Mutating a nanobody against a Ner DNA-binding domain

The starting design was a 118-residue nanobody that sat with all three CDRs against a Ner winged helix-turn-helix DNA-binding domain-containing protein from Acetobacteraceae. How each mutation affected binding was inferred from a computer model, so all structures and outcomes here are computed rather than measured.

Target: MAQKPMGMHPEDIKAALRKMFGSLAAFSVMIGRDSRAVSKTIATPGYSVPIEREIAKALKVAVKAIWPDRYHSDGTPVSFVVPRIPTALRGSAHRQNEVAA

Starting nanobody: EVQLVESGGGLVQPGGSLRLSCTASGMNSSTYMMGWYRQAPGNQRELAATIQGEDYLRYADSVKGRFTISRDKNTVYLQMNSLKPEDTAVYYCHLVRSRSGGKVNRYWGQGTQVTVSS

This is the structural model for those sequences.
């Protein structure tokens, strides 16, 4: 029987951060970001890998243990590091690979 | 009302050390975070270090390995070793806490000058 990679439920992530920092907004501001940045990161894969790493650091848990579906086995981010075409060159949504310097 | 009192700045030669401290007063028993920002001439104010409990420490890359943040209740310290001229800045104590409605309060000290010069 295979163990499915579960990760942390978004509400468990938020609850842990609220217990530590008082609110997600306070944590966002403390790390120098917009007050909504942490909640957007939790909700939206690929919104901010740097904020995902700050969350993992705060919770003392590996980032791919929190979001196994957002990272490859070697620890690099899924789909957010493998751009289909550099963003400045995108002319077609159907074309593959990018980006961006 | 919340007040932050900073001390420990000064003039030091390259390679030297300084220890900053900041004491918060006017806090009740809510959760709050403390840290240090700095602002060099001509630059934006930037985070130098922040601490929350034993679970969260963050340093700017430019100070890792040289600066150590610590905290005892409502007093936060920044031990600055191996100081370089580029560390010259006004250092500000910073406190963040939540308030209702998903908003935050931010409090700043008056700033203390650190000058690293031969």
């Amino acid at each position: 029987m295979a163990q499915k990679p579960m990760g942390m439920h978004p509400e468990d992530i938020k609850a842990a951060l609220r217990k530590m920092f008082g609110s997600l907004a306070a944590f966002s501001v403390m790390i120098g970001r917009d007050s909504r940045a942490v909640s957007k990161t939790i909700a939206t894969p690929g919104y901010s890998v740097p904020i995902e790493r700050e969350i993992a650091k705060a919770l003392k848990v590996a980032v791919k243990a929190i979001w196994p579906d957002r990272y490859h086995s070697d620890g690099t981010p899924v789909s957010f590091v493998v751009p289909r075409i550099p963003t400045a060159l995108r002319g077609s949504a159907h074309r593959q690979n990018e980006v961006a310097a | 009302e919340v007040q932050l009192v900073e001390s420990g700045g000064g003039l030091v030669q390259p390679g030297g050390s300084l220890r900053l401290s900041c004491t918060a007063s006017g806090m009740n028993s809510s959760t709050y975070m403390m840290g240090w920002y700095r602002q060099a001439p001509g630059n934006q104010r930037e985070l130098a270090a922040t601490i929350q409990g034993e679970d969260y420490l963050r340093y700017a890359d430019s100070v890792k390995g040289r600066f150590t943040i610590s905290r005892d209740k409502n007093t936060v310290y920044l031990q600055m070793n191996s100081l370089k001229p580029e560390d010259t800045a006004v250092y500000y104590c910073h406190l963040v806490r939540s308030r209702s409605g998903g908003k935050v309060n931010r409090y700043w000290g008056q700033g203390t000058q650190v000058t690293v010069s031969s």

Numbering runs sequentially along each chain, with no antibody scheme. In CDR1, T31 and M33 rested on the target's F21, with M33 also reaching A26 and M30. In CDR2, Y56 lay among the target's F21, F27, I31, K57 and A58 and hydrogen-bonded to its E54, which also formed a salt bridge with the binder's R58. CDR3 covered the target's S23, A25, A26 and V29. Each design was built on the best one so far, the incumbent.

With E54Q/D55Y, the binder's predicted hold on the target loosened. In CDR2, E54 had made no steady contact and D55 had only grazed the target's K60. The pair removed two negative charges and added a bulky ring, but the model found no reliable pose, so I could not assign the loss to either.

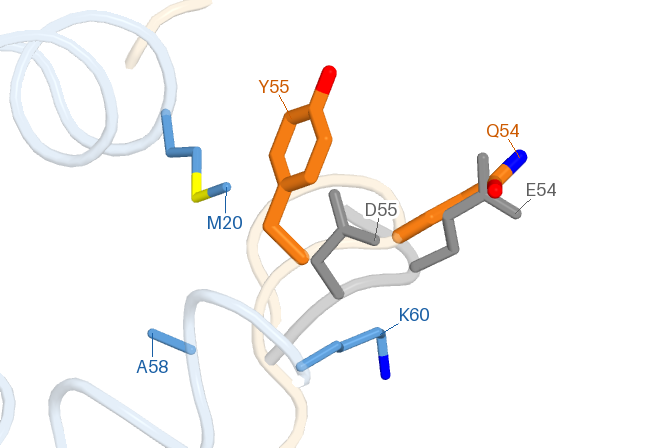
E54Q/D55Y near the target's M20, A58 and K60, with old side chains gray, new ones orange and target residues blue. Only one of the repeated predictions is pictured each time, with dashes for its possible hydrogen bonds; a bond that most other predictions lack is treated as absent in the text.

Set against the incumbent, R106Y was predicted to be far worse. This CDR3 arginine had leaned on the target's V29, and with tyrosine the binder had no dependable placement. A rigid ring may have fitted poorly where a flexible chain could adjust.

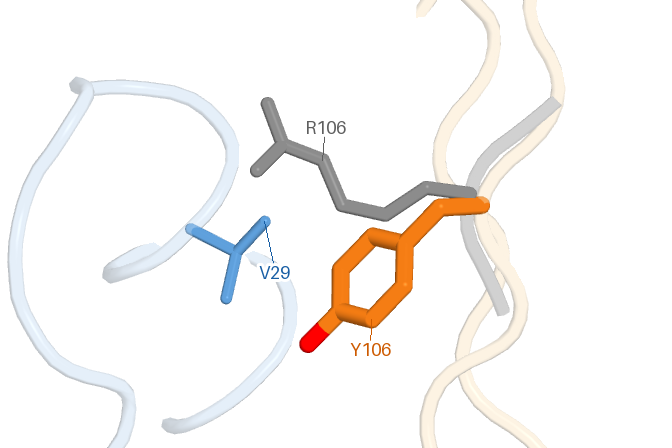
R106Y laid onto the earlier design's pose, beside the target's V29.

E54D left predicted binding about where it was. The shorter acid just brushed the target's K60, where glutamate had no steady partner, and the binder's M33 picked up the target's F27. Keeping the charge at this peripheral position seemed to cost little, and the incumbent stayed.

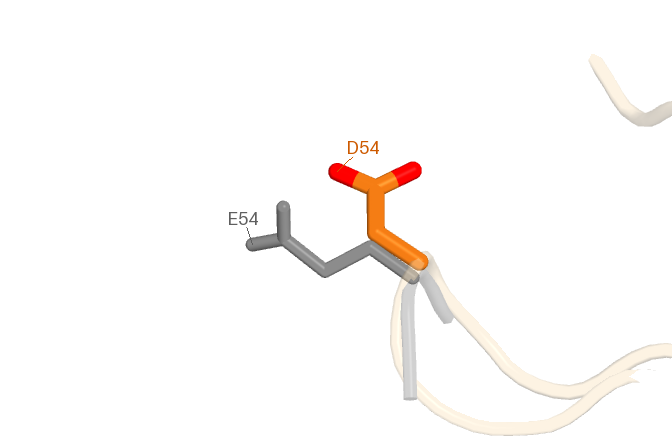
E54D, with the old binder laid onto the new pose and no target residue close enough to draw.

With D55R, the binder was expected to hold the target about as firmly as before. Arginine reached further than aspartate, lying against the target's M20 and K60 and hydrogen-bonding to the backbone of its L59. Placing a positive charge near a lysine may have offset those gains. The mutation was not kept.

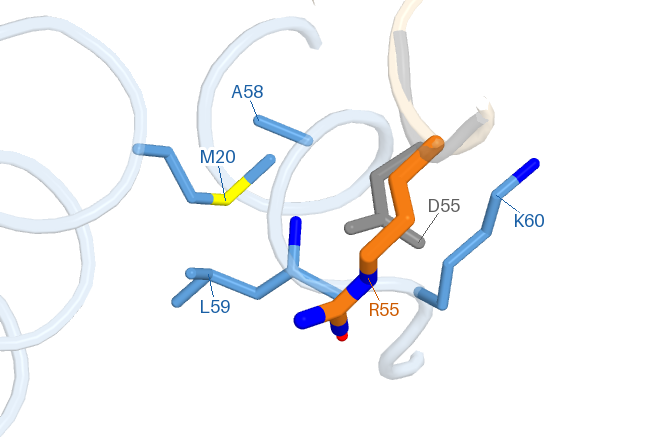
D55R with the target's M20, A58, L59 and K60.

With L57K, the modelled grip tightened, and this became the incumbent. Both leucine and lysine made a backbone hydrogen bond to the target's K57, so the contacts did not explain the gain. Lysine may simply have suited a CDR2 position whose side chain was not buried against the target.

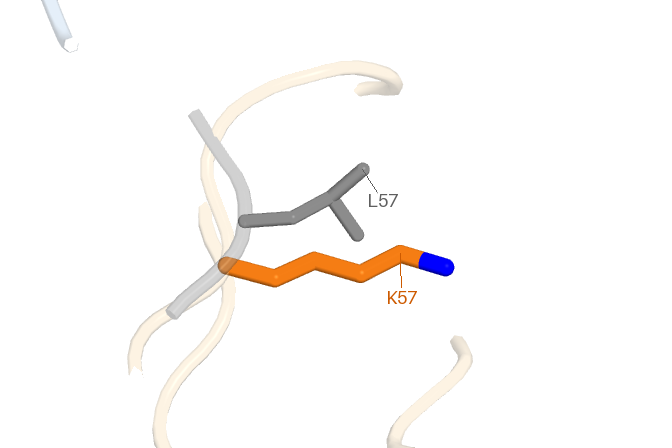
L57K, with no target residue close enough to draw.

Next to that incumbent, S98E came out far worse in the prediction. The CDR3 serine had nestled against the target's G22–S23 loop, hydrogen-bonding to the backbone of both residues and to the S23 side chain. Glutamate gave no reliable pose, probably because it was too long for that close fit and lacked the hydroxyl to donate a hydrogen bond.

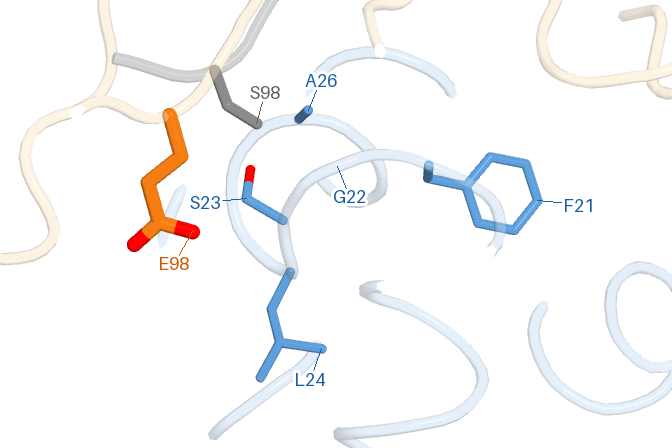
S98E by the target's F21, G22, S23, L24 and A26.

Y56F shifted predicted binding sharply for the worse. Phenylalanine kept most of the ring's contacts but lost the target's I31 and the hydrogen bond to its E54. The binder's D55 also lost the salt bridge to the target's K60 that it made in the incumbent. Since only a hydroxyl had been removed, that group appeared to be important for anchoring CDR2.

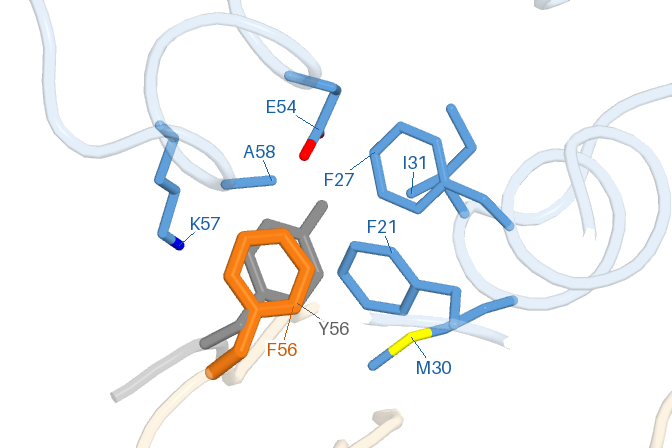
Y56F among the target's F21, F27, M30, I31, E54, K57 and A58.

With Q52G, the binder was predicted to hold the target more firmly, and the mutation was carried forward. Glutamine had hydrogen-bonded to the backbone of the target's M20 and pressed on F21 and M30, which glycine only skimmed. Lost contacts could not explain a gain, but removing the side chain may have relieved crowding or let CDR2 bend more comfortably.

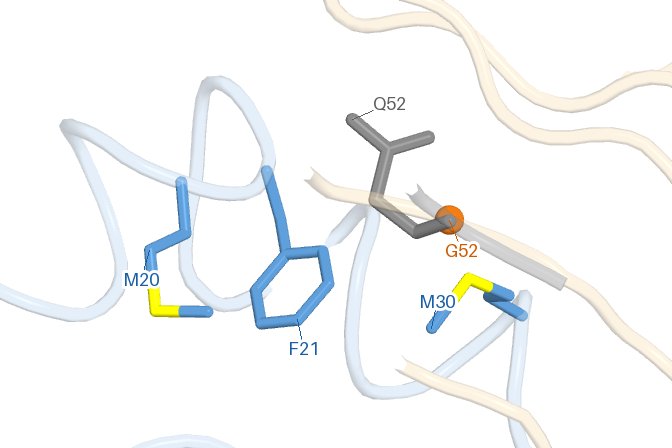
Q52G next to the target's M20, F21 and M30.

With M33I, the predicted hold was essentially unchanged, so methionine stayed. Isoleucine covered the same hydrophobic patch of F21, A26 and M30 on the target. Nearby, the binder's G53 gained a backbone hydrogen bond to the target's M20, while the binder's R58 moved its own from the target's I31 to M30. Either nonpolar side chain seemed to serve.

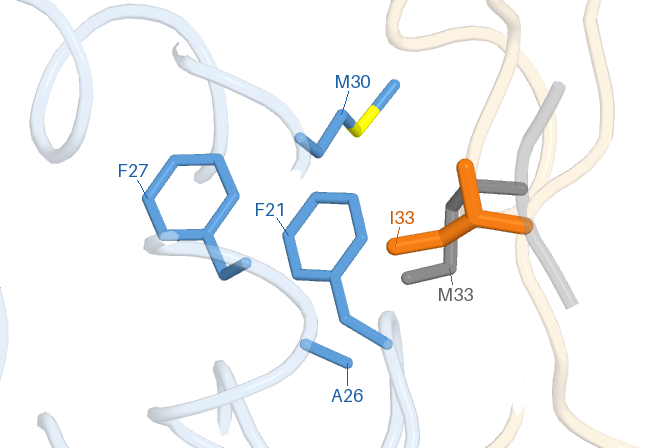
M33I against the target's F21, A26, F27 and M30.

Compared with the incumbent, T50I/Y56E was computed to be far worse, with no trustworthy pose. In CDR2, T50 had touched the target's M30 and hydrogen-bonded to its backbone, which an isoleucine side chain cannot do. Glutamate replaced the Y56 ring with an acid in a largely nonpolar pocket, near the target's own E54. Either mutation could have done the damage.

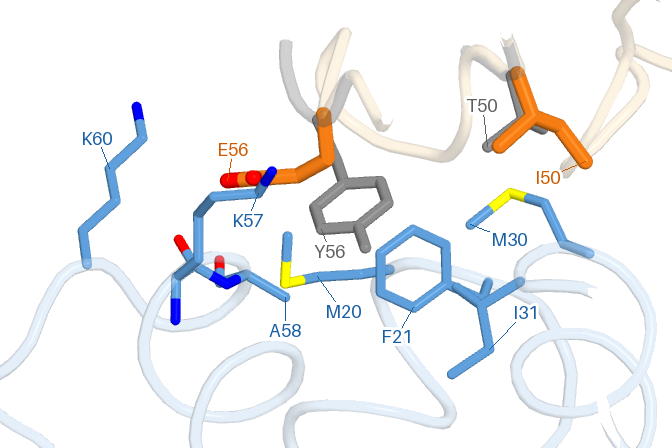
T50I/Y56E laid onto the earlier design's pose, with the target's M20, F21, M30, I31, K57, A58 and K60.

T31L/G53F/K57T pushed modelled binding strongly in the unfavorable direction. Leucine met the target's G22 instead of F21, and phenylalanine merely grazed M20, where glycine had brushed both M20 and F21. Threonine kept the backbone bond to the target's K57, but the binder's D55 lost its salt bridge. The added bulk apparently found nowhere useful to sit, though no mutation was isolated.

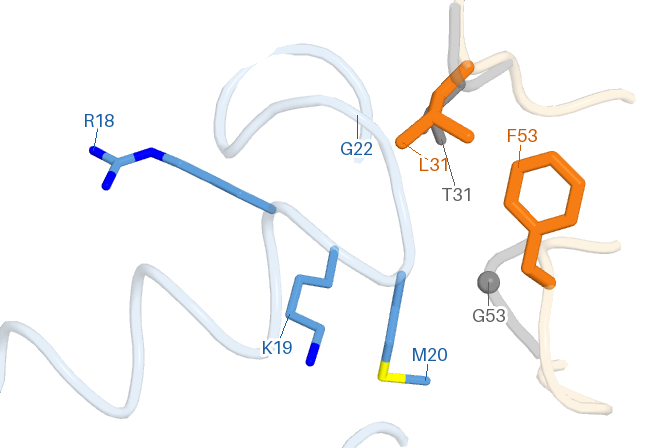
T31L and G53F, with the old binder laid onto the new pose, near the target's R18, K19, M20 and G22.

With Y56S, the binder was expected to hold the target much less firmly, and the model could not place it reliably. Serine kept a hydroxyl but was presumably too short to fill the pocket or reach the target's E54. Together with Y56F, this suggested that both ring and hydroxyl mattered.

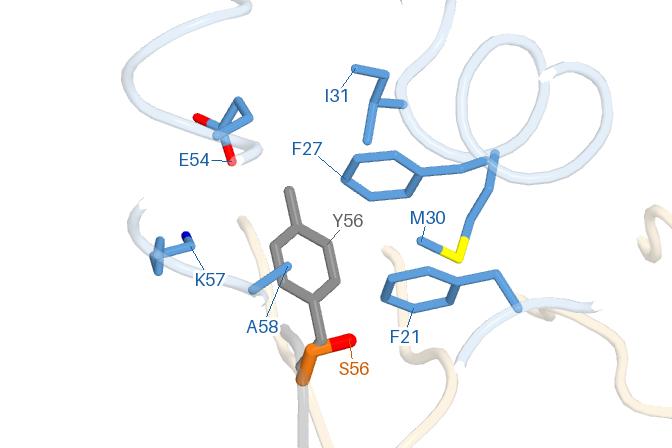
Y56S laid onto the earlier design's pose, among the target's F21, F27, M30, I31, E54, K57 and A58.

With D55Q/H94V, the predicted grip loosened. Glutamine still touched the target's K60 but could not form a salt bridge. At the base of CDR3, histidine had brushed the target's V29, whereas valine rested on M30, and the binder's Y56 lost its own contact with that methionine. Since D55R had been tolerated earlier, I would not blame the missing negative charge alone.

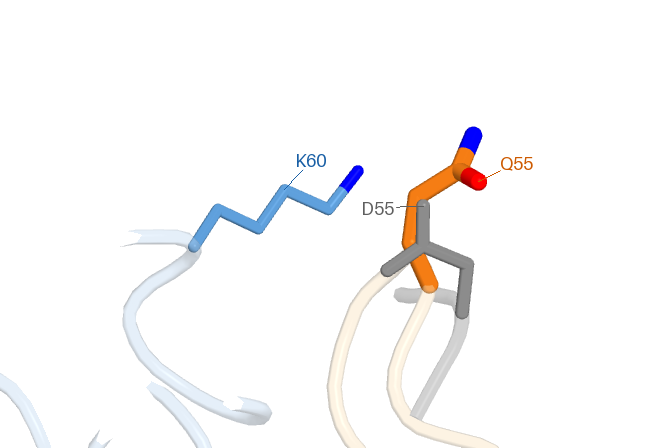
D55Q beside the target's K60.

Relative to the incumbent, I51Y/V104L was predicted to be far worse. Tyrosine in CDR2 lost isoleucine's light contact with the target's M30, while leucine in CDR3 covered A25, A26 and V29 just as valine had. The binder's Y56 also came off the target's M30, and its R58 lost a backbone hydrogen bond. Either larger side chain might have unsettled the fit.

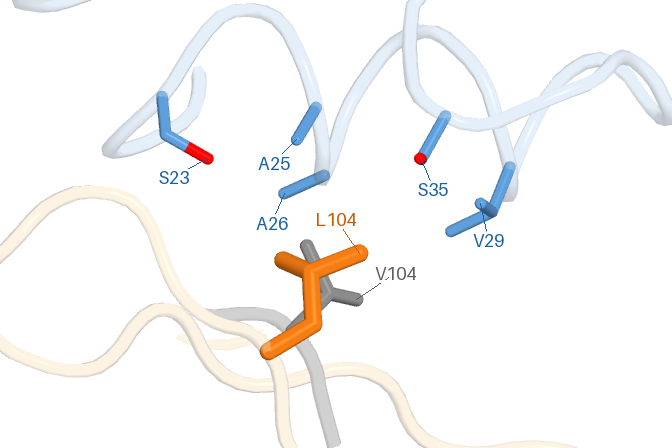
V104L with the target's S23, A25, A26, V29 and S35.

R58Y moved predicted binding steeply downward. Arginine had formed a salt bridge with the target's E54 and hydrogen-bonded to the backbone of its I31, despite lying near its like-charged R33. Tyrosine made no steady contact, and the pose shifted, with the binder's Y56 leaving the target's F27 and picking up M20. In this background, the ring apparently could not keep CDR2 seated.

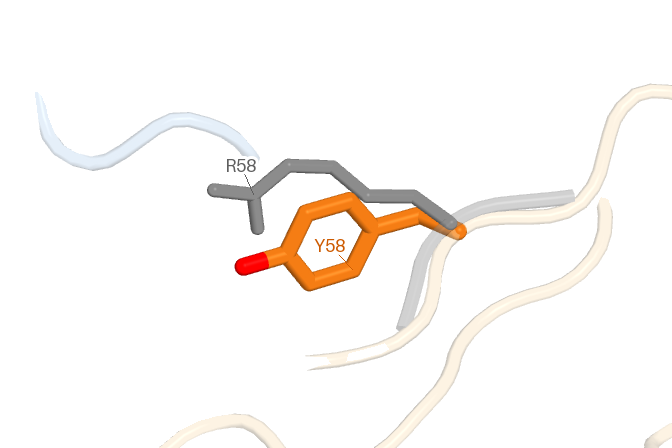
R58Y, with the old binder laid onto the shifted pose and no target residue close enough to draw.

With T31I/R58Y, the binder held the target more firmly in the model, and both mutations entered the incumbent. Isoleucine kept threonine's contact with the target's F21 and added G22. This time Y58 lay against the target's I31 and E54, without arginine's salt bridge or its possible repulsion from R33. Only T31I separated this design from the previous one, so a more hydrophobic CDR1 contact may have steadied a pose in which the ring was useful. T31I was never tested alone.

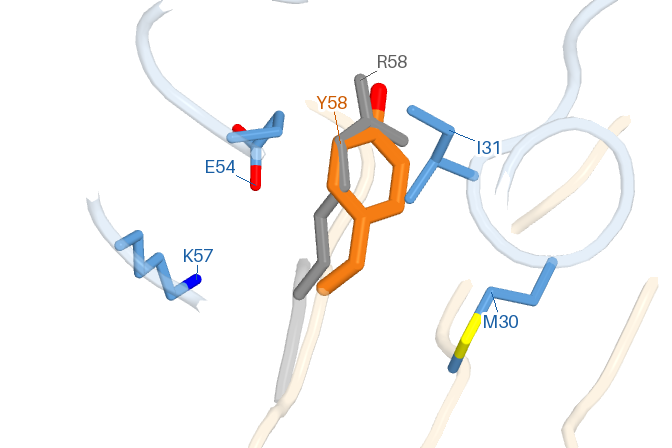
R58Y in the T31I/R58Y design, with the target's M30, I31, E54 and K57.

With Y56W, the computed hold loosened greatly. Tryptophan touched the same pocket residues as tyrosine but made no hydrogen bond to the target's E54. As with phenylalanine, aromatic packing without that bond seemed insufficient.

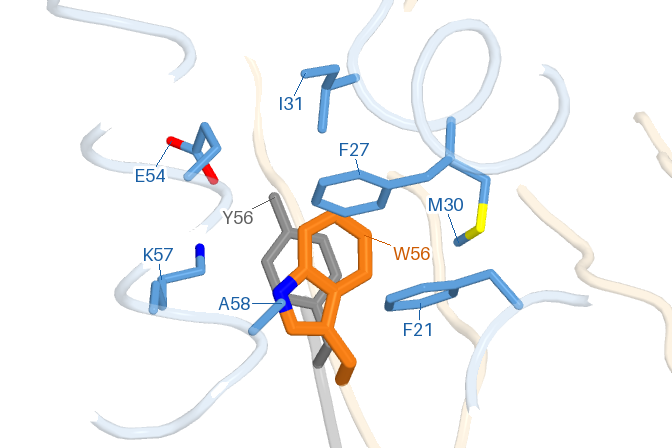
Y56W among the target's F21, F27, M30, I31, E54, K57 and A58.

Against the incumbent, S29F/M33I/Y58F was predicted to be better, and all three were kept. Position 29 in CDR1 had no steady contact before or after, I33 covered the same patch as methionine, and F58 stayed on the target's I31 and E54. The binder's I31 even lost the target's G22, so the contacts did not account for the improvement. M33I had been neutral earlier, but here no mutation could be singled out.

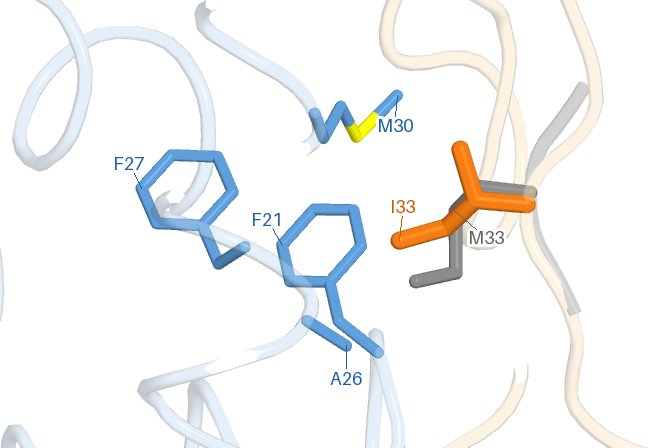
M33I in the S29F/M33I/Y58F design, with the target's F21, A26, F27 and M30.

R106L left expected binding roughly where it was, so arginine stayed. Leucine made only glancing contact with the target's V29, where arginine had rested against it. The positive charge therefore looked dispensable, and the earlier R106Y loss may have reflected the ring's shape, although the backgrounds differed.

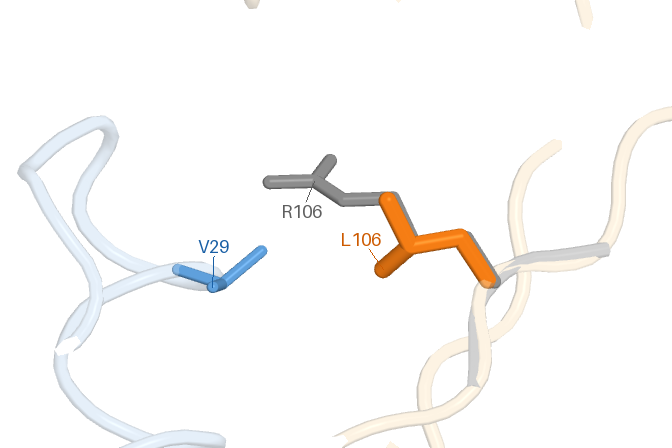
R106L beside the target's V29.

The best design overall carried S29F/T31I/M33I/Q52G/L57K/R58F. It had a confidently modelled interface and was predicted to bind far better than the start.

Final nanobody: EVQLVESGGGLVQPGGSLRLSCTASGMNFSIYIMGWYRQAPGNQRELAATIGGEDYKFYADSVKGRFTISRDKNTVYLQMNSLKPEDTAVYYCHLVRSRSGGKVNRYWGQGTQVTVSS

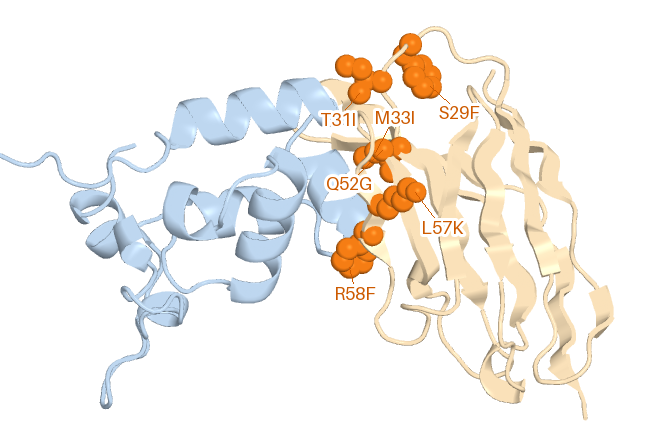
The final complex, with the target pale blue, the binder pale orange and side chains that differ from the start as orange spheres.

For this target, the predictions favored tyrosine at binder position 56 most clearly, with its ring among the target's F21, F27, M30, I31, K57 and A58 and its hydroxyl bonded to E54. They favored nonpolar side chains at binder positions 31 and 33 over the target's F21 patch, glycine at 52 and lysine at 57. An aromatic residue at 58 suited the target's I31 and E54, but only in designs that also had isoleucine at binder position 31.

The best design also kept the binder's small hydroxyl residues, T50 and S98, bonded to the target's backbone, and its compact V96 and V104 against the helix carrying the target's A26. Binder positions 54, 55 and 106 allowed some variation. The predictions argued against replacing the binder's Y56, even with another aromatic, and against glutamate at 98 or tyrosine at 106. Extra bulk at 50, 51, 53 or 104 also looked risky, though it was only tried alongside other mutations.